# Editing a nanobody against a bacterial alpha/beta hydrolase fold protein

A loop proline, touched by several binder side chains, marks this site on a bacterial alpha/beta hydrolase fold-containing protein. Every structure and outcome here comes from computer prediction, with nothing measured in an assay.

Target: MAGHSLGGAIVQCLALRSPEWLTRIILVGTGARLRVAPAILDGLSCDPLPSVSDTSFKSAINIICDYAFGPSASPSLIQAAIEDFLKNRPEVFHGDYLACDQFDIMENIGQIRFPTLIISGAADTLTPVKYSEYLYTHIPEAEMSVIEEGGHMMGLEKPEEFTEKIKSFLFRNLQQ

Starting nanobody: EVQLVESGGGLVQAGGSLRLSCVASGITISDRVIAWYRQPPGNERDWVATIGRVSLYYADSVKGRFTVSRDNAKNTLYLQMNSLEPEDTATYYCWDRRSAIWGQGTLVTVSS

Folding the sequences together gives this model.
Amino acid sequence: MAGHSLGGAIVQCLALRSPEWLTRIILVGTGARLRVAPAILDGLSCDPLPSVSDTSFKSAINIICDYAFGPSASPSLIQAAIEDFLKNRPEVFHGDYLACDQFDIMENIGQIRFPTLIISGAADTLTPVKYSEYLYTHIPEAEMSVIEEGGHMMGLEKPEEFTEKIKSFLFRNLQQ
Amino acid sequence: EVQLVESGGGLVQAGGSLRLSCVASGITISDRVIAWYRQPPGNERDWVATIGRVSLYYADSVKGRFTVSRDNAKNTLYLQMNSLEPEDTATYYCWDRRSAIWGQGTLVTVSS
């Protein structure tokens, strides 16, 4: 099972329950504790009235995408991501970011018993490499891969390198 | 209005040096992710270098030869280009990530 960012938090919570169907996990651009910059939360916490929230939501999405991509991400890739994020309702995005800000299982993370691949972007400023380093040092069967110059959206930015890291992990475990 | 204006391009011999400037107005560059791109004649724009929030980043083709910096008092970015090669011939652009604004570009020609 694989999870990115908030999805990575969900995967960690599921792994702590040790379900019989789960055999291994992949954690991408995440951490055992997530925090959201106040400027992003403020931009997403708009009044539910649409006329006030549209400018604030667009500004928050621009800030998120400004932080989410590594240094060599093309302008067209970033613009496509902005357009996709703007299709979401502001209250859904706000709820997701509040959930990130409240998530903390740092004390329990060592109870995860599954083979775990941790993938981090060295240029990720939303979930810095230190978040993945904490996962790596505290999950007993963890391995960590870092995508140099990769940001938070490392699967989009560096798709071939990202895919190869996942394939290497999955293929090795299948040979067991 | 956000504007970026590049300057300092010109003709230079292989092995020579140039310093490009990108003067910003309508924004303050101190907290911005700003990148240099280049467009060789007849080709797409290629990433050159980025002044990021945590570090400086360079394309492999320019590492060790090019240096980015900023002067916040002048609201200006610089691209110092050393050991220039004919393959560095291009129009050079600065790009502000947050505004998505491009400069008009400055032409660099490196003769062999």
């Amino acid at each position: 099972m694989a999870g990115h960012s908030l999805g990575g938090a969900i995967v960690q919570c599921l792994a702590l329950r040790s379900p019989e169907w789960l055999t291994r996990i992949i954690l991408v651009g995440t951490g055992a504790r997530l925090r959201v910059a106040p400027a992003i939360l403020d931009g997403l916490s708009c009044d539910p009235l649409p006329s006030v929230s549209d400018t604030s939501f667009k500004s928050a999405i621009n800030i998120i995408c400004d932080y989410a991509f590594g240094p060599s991400a093309s302008p067209s890739l970033i613009q496509a991501a902005i357009e996709d994020f703007l299709k979401n309702r502001p209250e859904v995005f706000h709820g997701d970011y509040l959930a990130c800000d409240q998530f903390d299982i740092m004390e329990n993370i060592g109870q995860i018993r599954f083979p775990t691949l941790i993938i981090s972007g060295a240029a990720d400023t939303l979930t810095p490499v230190k978040y993945s380093e904490y996962l790596y040092t505290h999950i007993p069967e963890a391995e960590m891969s870092v995508i140099e110059e990769g940001g938070h959206m490392m699967g989009l930015e560096k798709p071939e390198e990202f895919t190869e890291k996942i394939k290497s992990f999955l293929f090795r475990n299948l040979q067991q | 209005e956000v504007q970026l204006v590049e300057s300092g391009g010109g003709l230079v011999q292989a092995g020579g040096s140039l310093r490009l400037s990108c003067v910003a107005s309508g924004i303050t560059i101190s907290d911005r992710v700003i990148a240099w791109y280049r467009q060789p004649p007849g080709n797409e724009r290629d990433w050159v270098a980025t002044i990021g929030r945590v570090s400086l980043y360079y394309a492999d083709s320019v590492k060790g030869r090019f240096t980015v910096s900023r002067d916040n008092a002048k609201n200006t970015l610089y691209l110092q280009m050393n050991s220039l090669e004919p393959e560095d011939t291009a129009t050079y652009y600065c790009w502000d990530r947050r505004s998505a604004i491009w400069g008009q570009g400055t032409l660099v020609t490196v003769s062999s």

Numbering runs sequentially along each chain, without an antibody scheme. Initially, binder Trp47, Thr50 and Tyr57 surround that proline, target Pro71. Binder Tyr37, Trp95 and Trp102 rest against target Pro75, while binder Arg53, Arg97 and Arg98 meet target Asp66. Each trial edits the best nanobody so far, called the parent sequence.

## Trial 1: Arg53 to Val, Arg97 to Asn

Q: What is the call on these edits: keep, cut, or indifferent?

A: Cut; predicted binding worsens greatly. In CDR2, Arg53 forms a salt bridge with target Asp66. In CDR3, Arg97 hydrogen-bonds to the backbone of target Asp66, Phe69 and Gly70. Shorter, neutral replacements probably cannot reproduce these links, though the variant has no reliable pose to inspect.

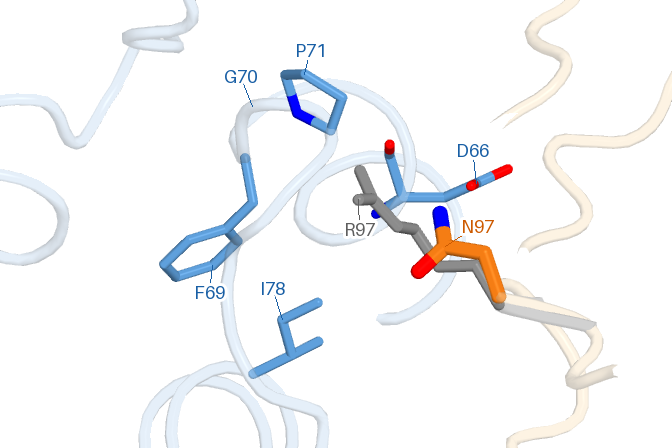
Arg97 to Asn is overlaid on the parent pose, with the old side chain gray, the new orange, and target residues including Asp66, Phe69 and Gly70 blue. Dashes in these pictures mark polar contacts in a single prediction; some don't hold up in repeat predictions, and the text doesn't count them.

## Trial 2: Arg53 to Tyr, Tyr57 to Phe, Arg97 to Lys

Q: How does this binder compare with the parent sequence?

A: It is predicted to bind far worse. Tyrosine cannot form Arg53's salt bridge, and lysine has fewer hydrogen-bond donors than Arg97. Tyr57, lying against target Pro71 and Ala123, loses its hydroxyl. Their separate costs are unknown.

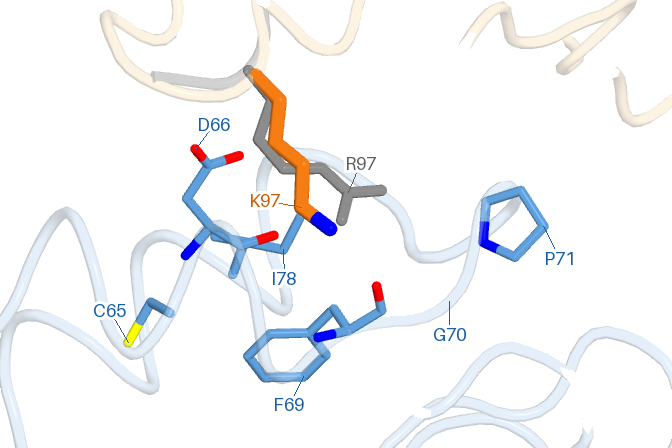
Arg97 to Lys is overlaid on the parent pose near target Asp66 and Phe69.

## Trial 3: Thr50 to Met, Tyr57 to Phe, Arg98 to Lys

Q: Do these edits leave affinity intact?

A: No, predicted affinity drops sharply. Thr50 in CDR2 hydrogen-bonds to target Pro71's backbone, which methionine's side chain cannot do. Lysine keeps Arg98's charge but may pair differently with target Asp66.

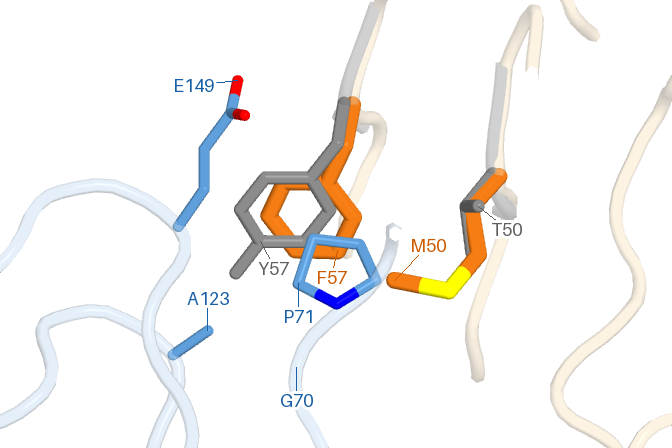
Tyr57 to Phe and Thr50 to Met are overlaid on the parent pose near target Pro71.

## Trial 4: Tyr57 to Phe, Arg97 to Lys

Q: Is this pair a keep, a cut, or indifferent?

A: A cut; modelled binding is much weaker. Arg53 stays, so these conservative edits suffice to unsettle this parent sequence, perhaps by loosening its hold on target Phe69 through Pro71.

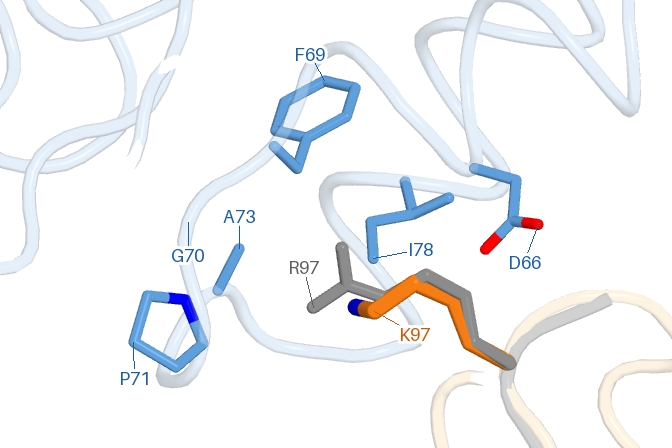
Arg97 to Lys is overlaid on the parent pose near target Phe69 and Gly70.

## Trial 5: Arg53 to Tyr, Arg97 to Lys

Q: Following these edits, how does binding compare?

A: It is computed to be far worse than in the parent sequence. Tyr57 stays this time, but both replaced arginines hydrogen-bond to target Asp66's backbone, and changing them together may weaken that attachment.

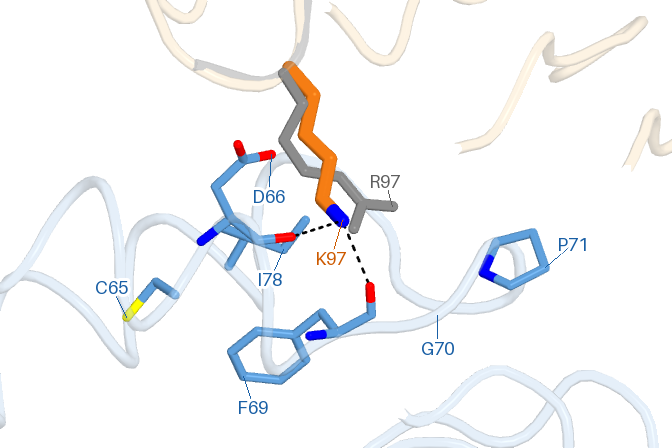
Arg97 to Lys appears with target Asp66, Phe69 and Ile78.

## Trial 6: Thr50 to Ala, Tyr57 to Val

Q: Is affinity preserved after these edits?

A: No, predicted affinity falls. Both original residues touch target Pro71. Removing threonine's hydroxyl and tyrosine's ring plausibly costs a hydrogen bond and packing surface, although the new pose is uncertain.

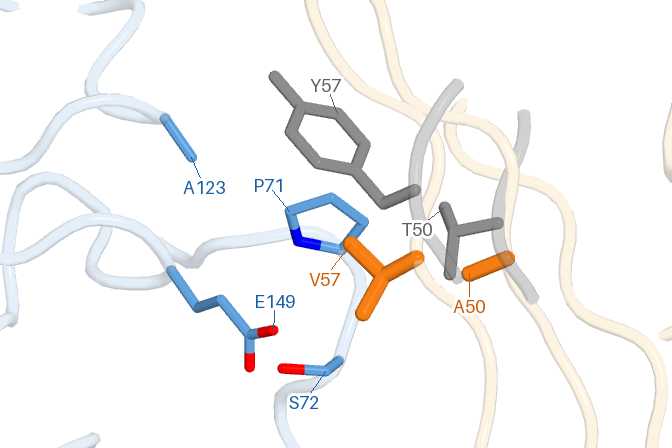
Tyr57 to Val and Thr50 to Ala appear with target Pro71 and Ala123.

## Trial 7: Arg53 to Leu, Ala100 to Leu

Q: What is the call on these leucines: keep, cut, or indifferent?

A: Keep; predicted binding improves. Leu53 gives up the bonds to target Asp66 but still lies against target Tyr67. In CDR3, Leu100 reaches target Ile82, where alanine has no steady contact. Binder Val33 also gains contact with target Asp66, and binder Arg98 with target Asn62. Added hydrophobic packing may outweigh the lost salt bridge. Both edits enter the parent sequence.

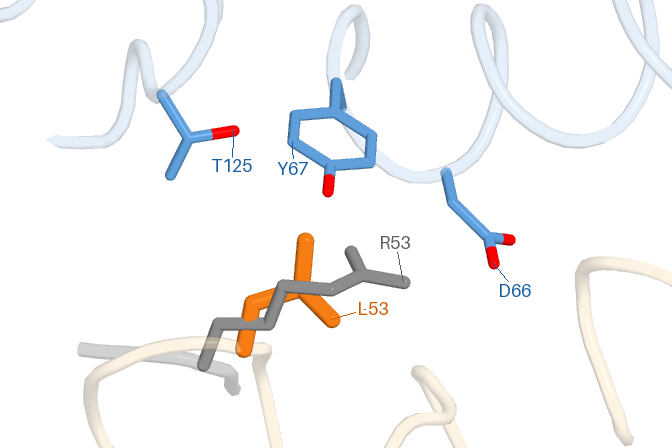
Arg53 to Leu appears with target Asp66, Tyr67 and Thr125.

## Trial 8: Tyr57 to Ser, Tyr58 to Lys, Arg97 to Glu

Q: How does this variant compare with the new parent sequence?

A: It is expected to bind far worse. Glutamate cannot donate Arg97's hydrogen bonds to the target backbone and may repel target Asp66. Serine removes the ring against target Pro71, while binder Tyr58 only grazes target Glu149.

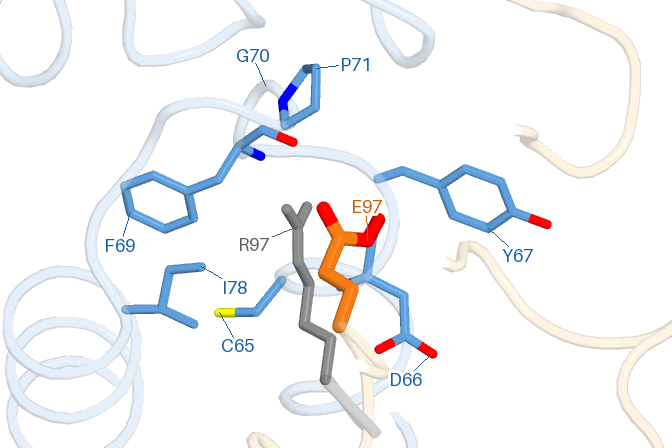
Arg97 to Glu appears with target Asp66, Phe69 and Gly70.

## Trial 9: Tyr57 to Arg, Trp95 to Arg

Q: Do these arginines leave affinity intact?

A: No, computed affinity falls steeply. Tyr57 covers target Pro71 and Ala123, and Trp95 in CDR3 covers target Pro75 and Ile78. These nonpolar patches probably suit rings better than charges.

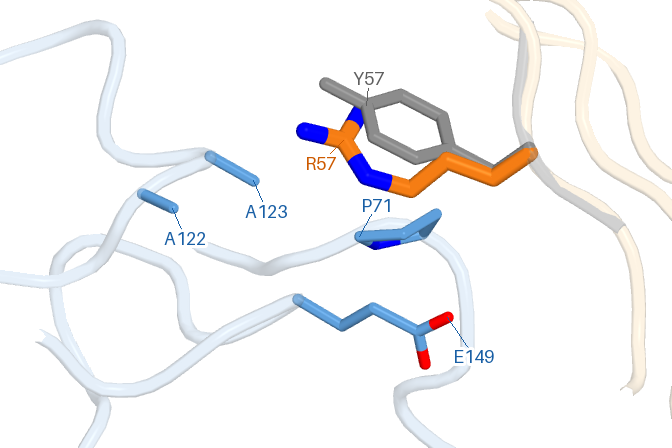
Tyr57 to Arg is overlaid on the parent pose near target Pro71 and Ala123.

## Trial 10: Thr50 to Glu, Arg98 to Lys

Q: Keep, cut, or indifferent for this pair?

A: Cut; predicted binding is far weaker. Glutamate cannot replace Thr50 as a donor to target Pro71's backbone. Lysine may also fit less well than Arg98 along target Asn62, Ile63 and Asp66.

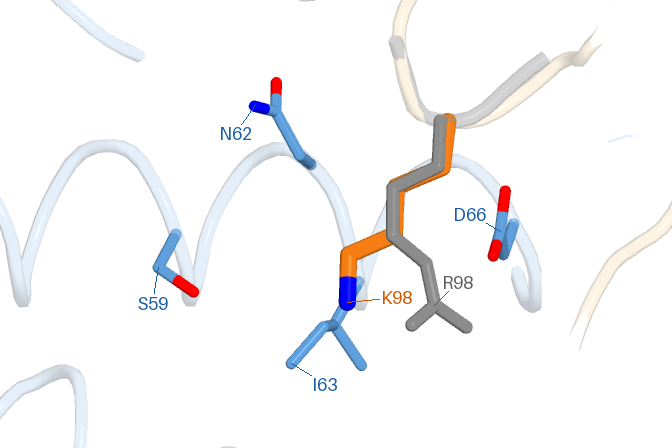
Arg98 to Lys is overlaid on the parent pose near target Asn62, Ile63 and Asp66.

## Trial 11: Thr50 to Glu, Tyr57 to Lys

Q: Where does this binder stand against the parent sequence?

A: Its modelled binding is much worse. Two residues that hug target Pro71 become flexible and charged, likely a poor match for its nonpolar ring.

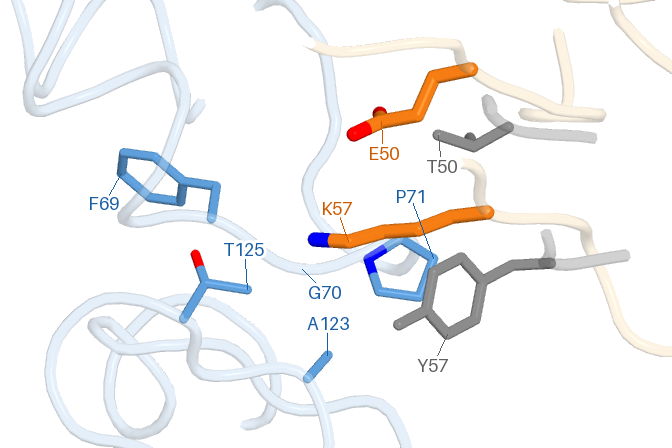
Tyr57 to Lys and Thr50 to Glu appear with target Pro71 and Ala123.

## Trial 12: Val33 to Thr, Val54 to Thr, Arg97 to Lys

Q: Do these edits leave affinity unchanged?

A: No, predicted affinity actually increases, and all three join the parent sequence. Lys97 keeps its contacts with target Phe69 and Ile78, and trades a backbone hydrogen bond at target Gly70 for one at Asp66. Thr33 in CDR1 eases off target Asp66, and Thr54 in CDR2 loses valine's faint touch on target Thr125.

Binder Tyr37, Leu53 and Trp95 lose contacts with target Ala73, Tyr67 and Ile78 respectively, so contacts do not readily explain the gain. Given the earlier losses involving Lys97, its effect may depend on the surrounding sequence.

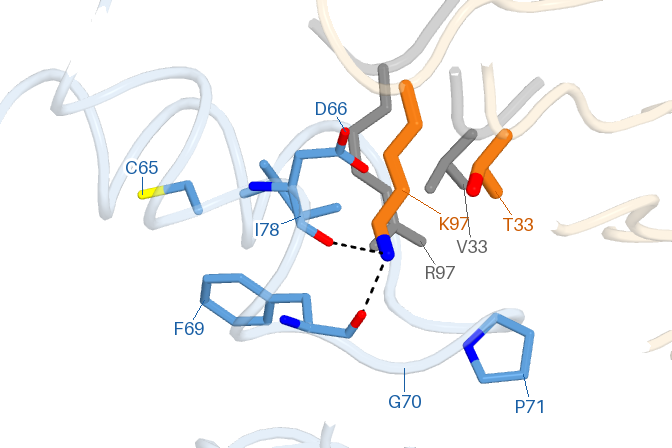
Arg97 to Lys and Val33 to Thr appear with target Asp66, Phe69 and Ile78.

## Trial 13: Thr50 to Ser, Arg98 to Trp

Q: What is your call here: keep, cut, or indifferent?

A: Cut; computed binding worsens greatly. Tryptophan cannot form Arg98's salt bridge with target Asp66. Serine retains a hydroxyl but lacks threonine's methyl, which may matter beside target Pro71.

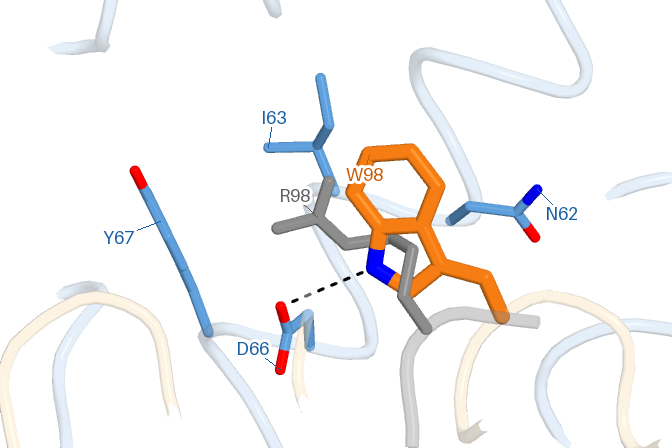
Arg98 to Trp appears with target Asn62, Ile63 and Asp66.

## Trial 14: Tyr57 to Phe, Leu100 to Lys

Q: Following these edits, how does the binder compare?

A: It is predicted to bind far worse than the parent sequence. Lysine puts charge where Leu100 meets target Ile82, and position 57 loses its hydroxyl near target Pro71. Either could be responsible.

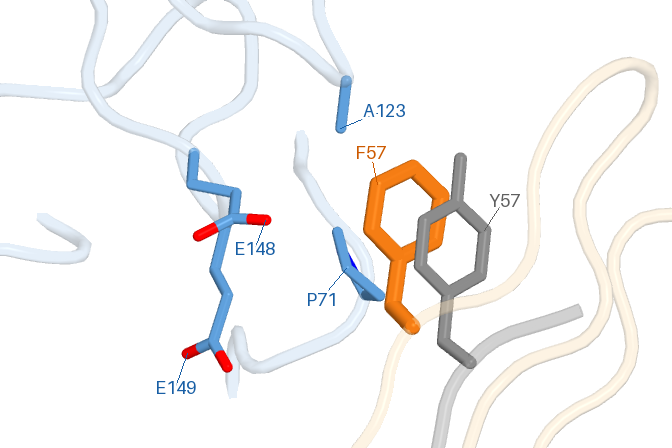
Tyr57 to Phe appears with target Pro71, Ala123 and Glu149.

## Trial 15: Ser55 to Gly, Tyr58 to Phe

Q: Does affinity stay the same after these edits?

A: No, modelled affinity rises, and both edits carry forward. Position 55 has no steady target contact before or after, and position 58 still only brushes target Glu149. However, binder Leu53 regains target Tyr67 and binder Thr54 meets target Ala123, suggesting that CDR2 settles differently.

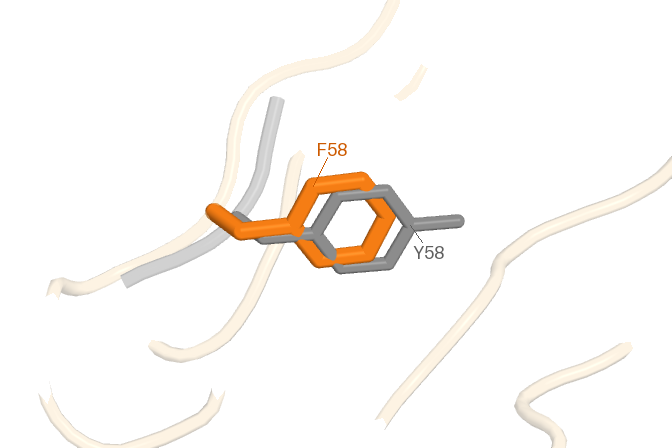
Tyr58 to Phe appears with no target residue close enough to draw.

## Trial 16: Thr50 to Met, Tyr57 to Ile

Q: Are these edits a keep, a cut, or indifferent?

A: A cut; predicted binding worsens. Both replacements still touch target Pro71, but Thr50's hydrogen bond disappears, and binder Trp47 loses its hold on target Pro71 and Ser72. A new hydrogen bond from binder Arg98's backbone to target Asn62 apparently does not compensate.

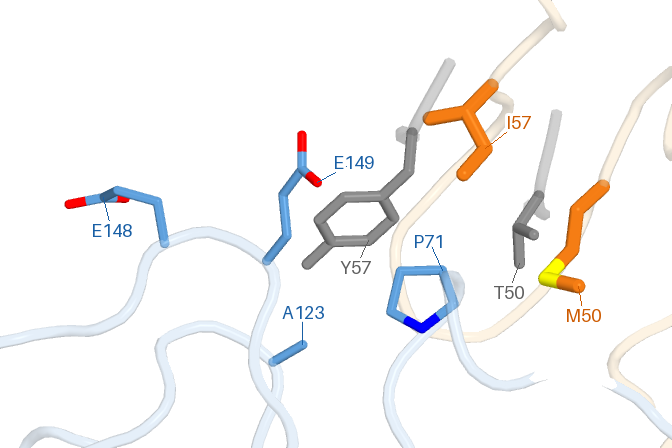
Tyr57 to Ile and Thr50 to Met appear with target Pro71 and Ala123.

## What this target wants

The best design comes from trial 15. Its predicted binding is far better than the starting nanobody's, with moderate confidence in the interface.

Final nanobody: EVQLVESGGGLVQAGGSLRLSCVASGITISDRTIAWYRQPPGNERDWVATIGLTGLYFADSVKGRFTVSRDNAKNTLYLQMNSLEPEDTATYYCWDKRSLIWGQGTLVTVSS

It carries Val33 to Thr, Arg53 to Leu, Val54 to Thr, Ser55 to Gly, Tyr58 to Phe, Arg97 to Lys and Ala100 to Leu.

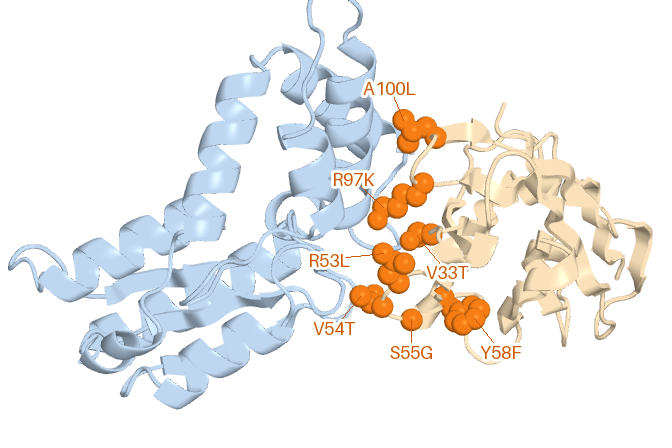
The final complex shows the target pale blue, the binder pale orange, and side chains changed from the start as orange spheres.

Because edits always come in groups, individual preferences are inferences. The predictions favor binder Trp47, Thr50 and Tyr57 around target Pro71, combining rings with backbone hydrogen bonds, and retain aromatic Tyr37, Trp95 and Trp102 against target Pro75. Near target Asp66, they favor binder Arg98 and a positive hydrogen-bond donor at 97, with lysine succeeding only in the later sequence. They also favor leucines at binder 53 and 100, near target Tyr67 and Ile82, although the Ile82 contact is not a steady part of the final interface.

The predictions disfavor combinations that replace Thr50, Tyr57 or Arg98, remove the positive charge at 97, or put charges against the target's prolines or Ile82.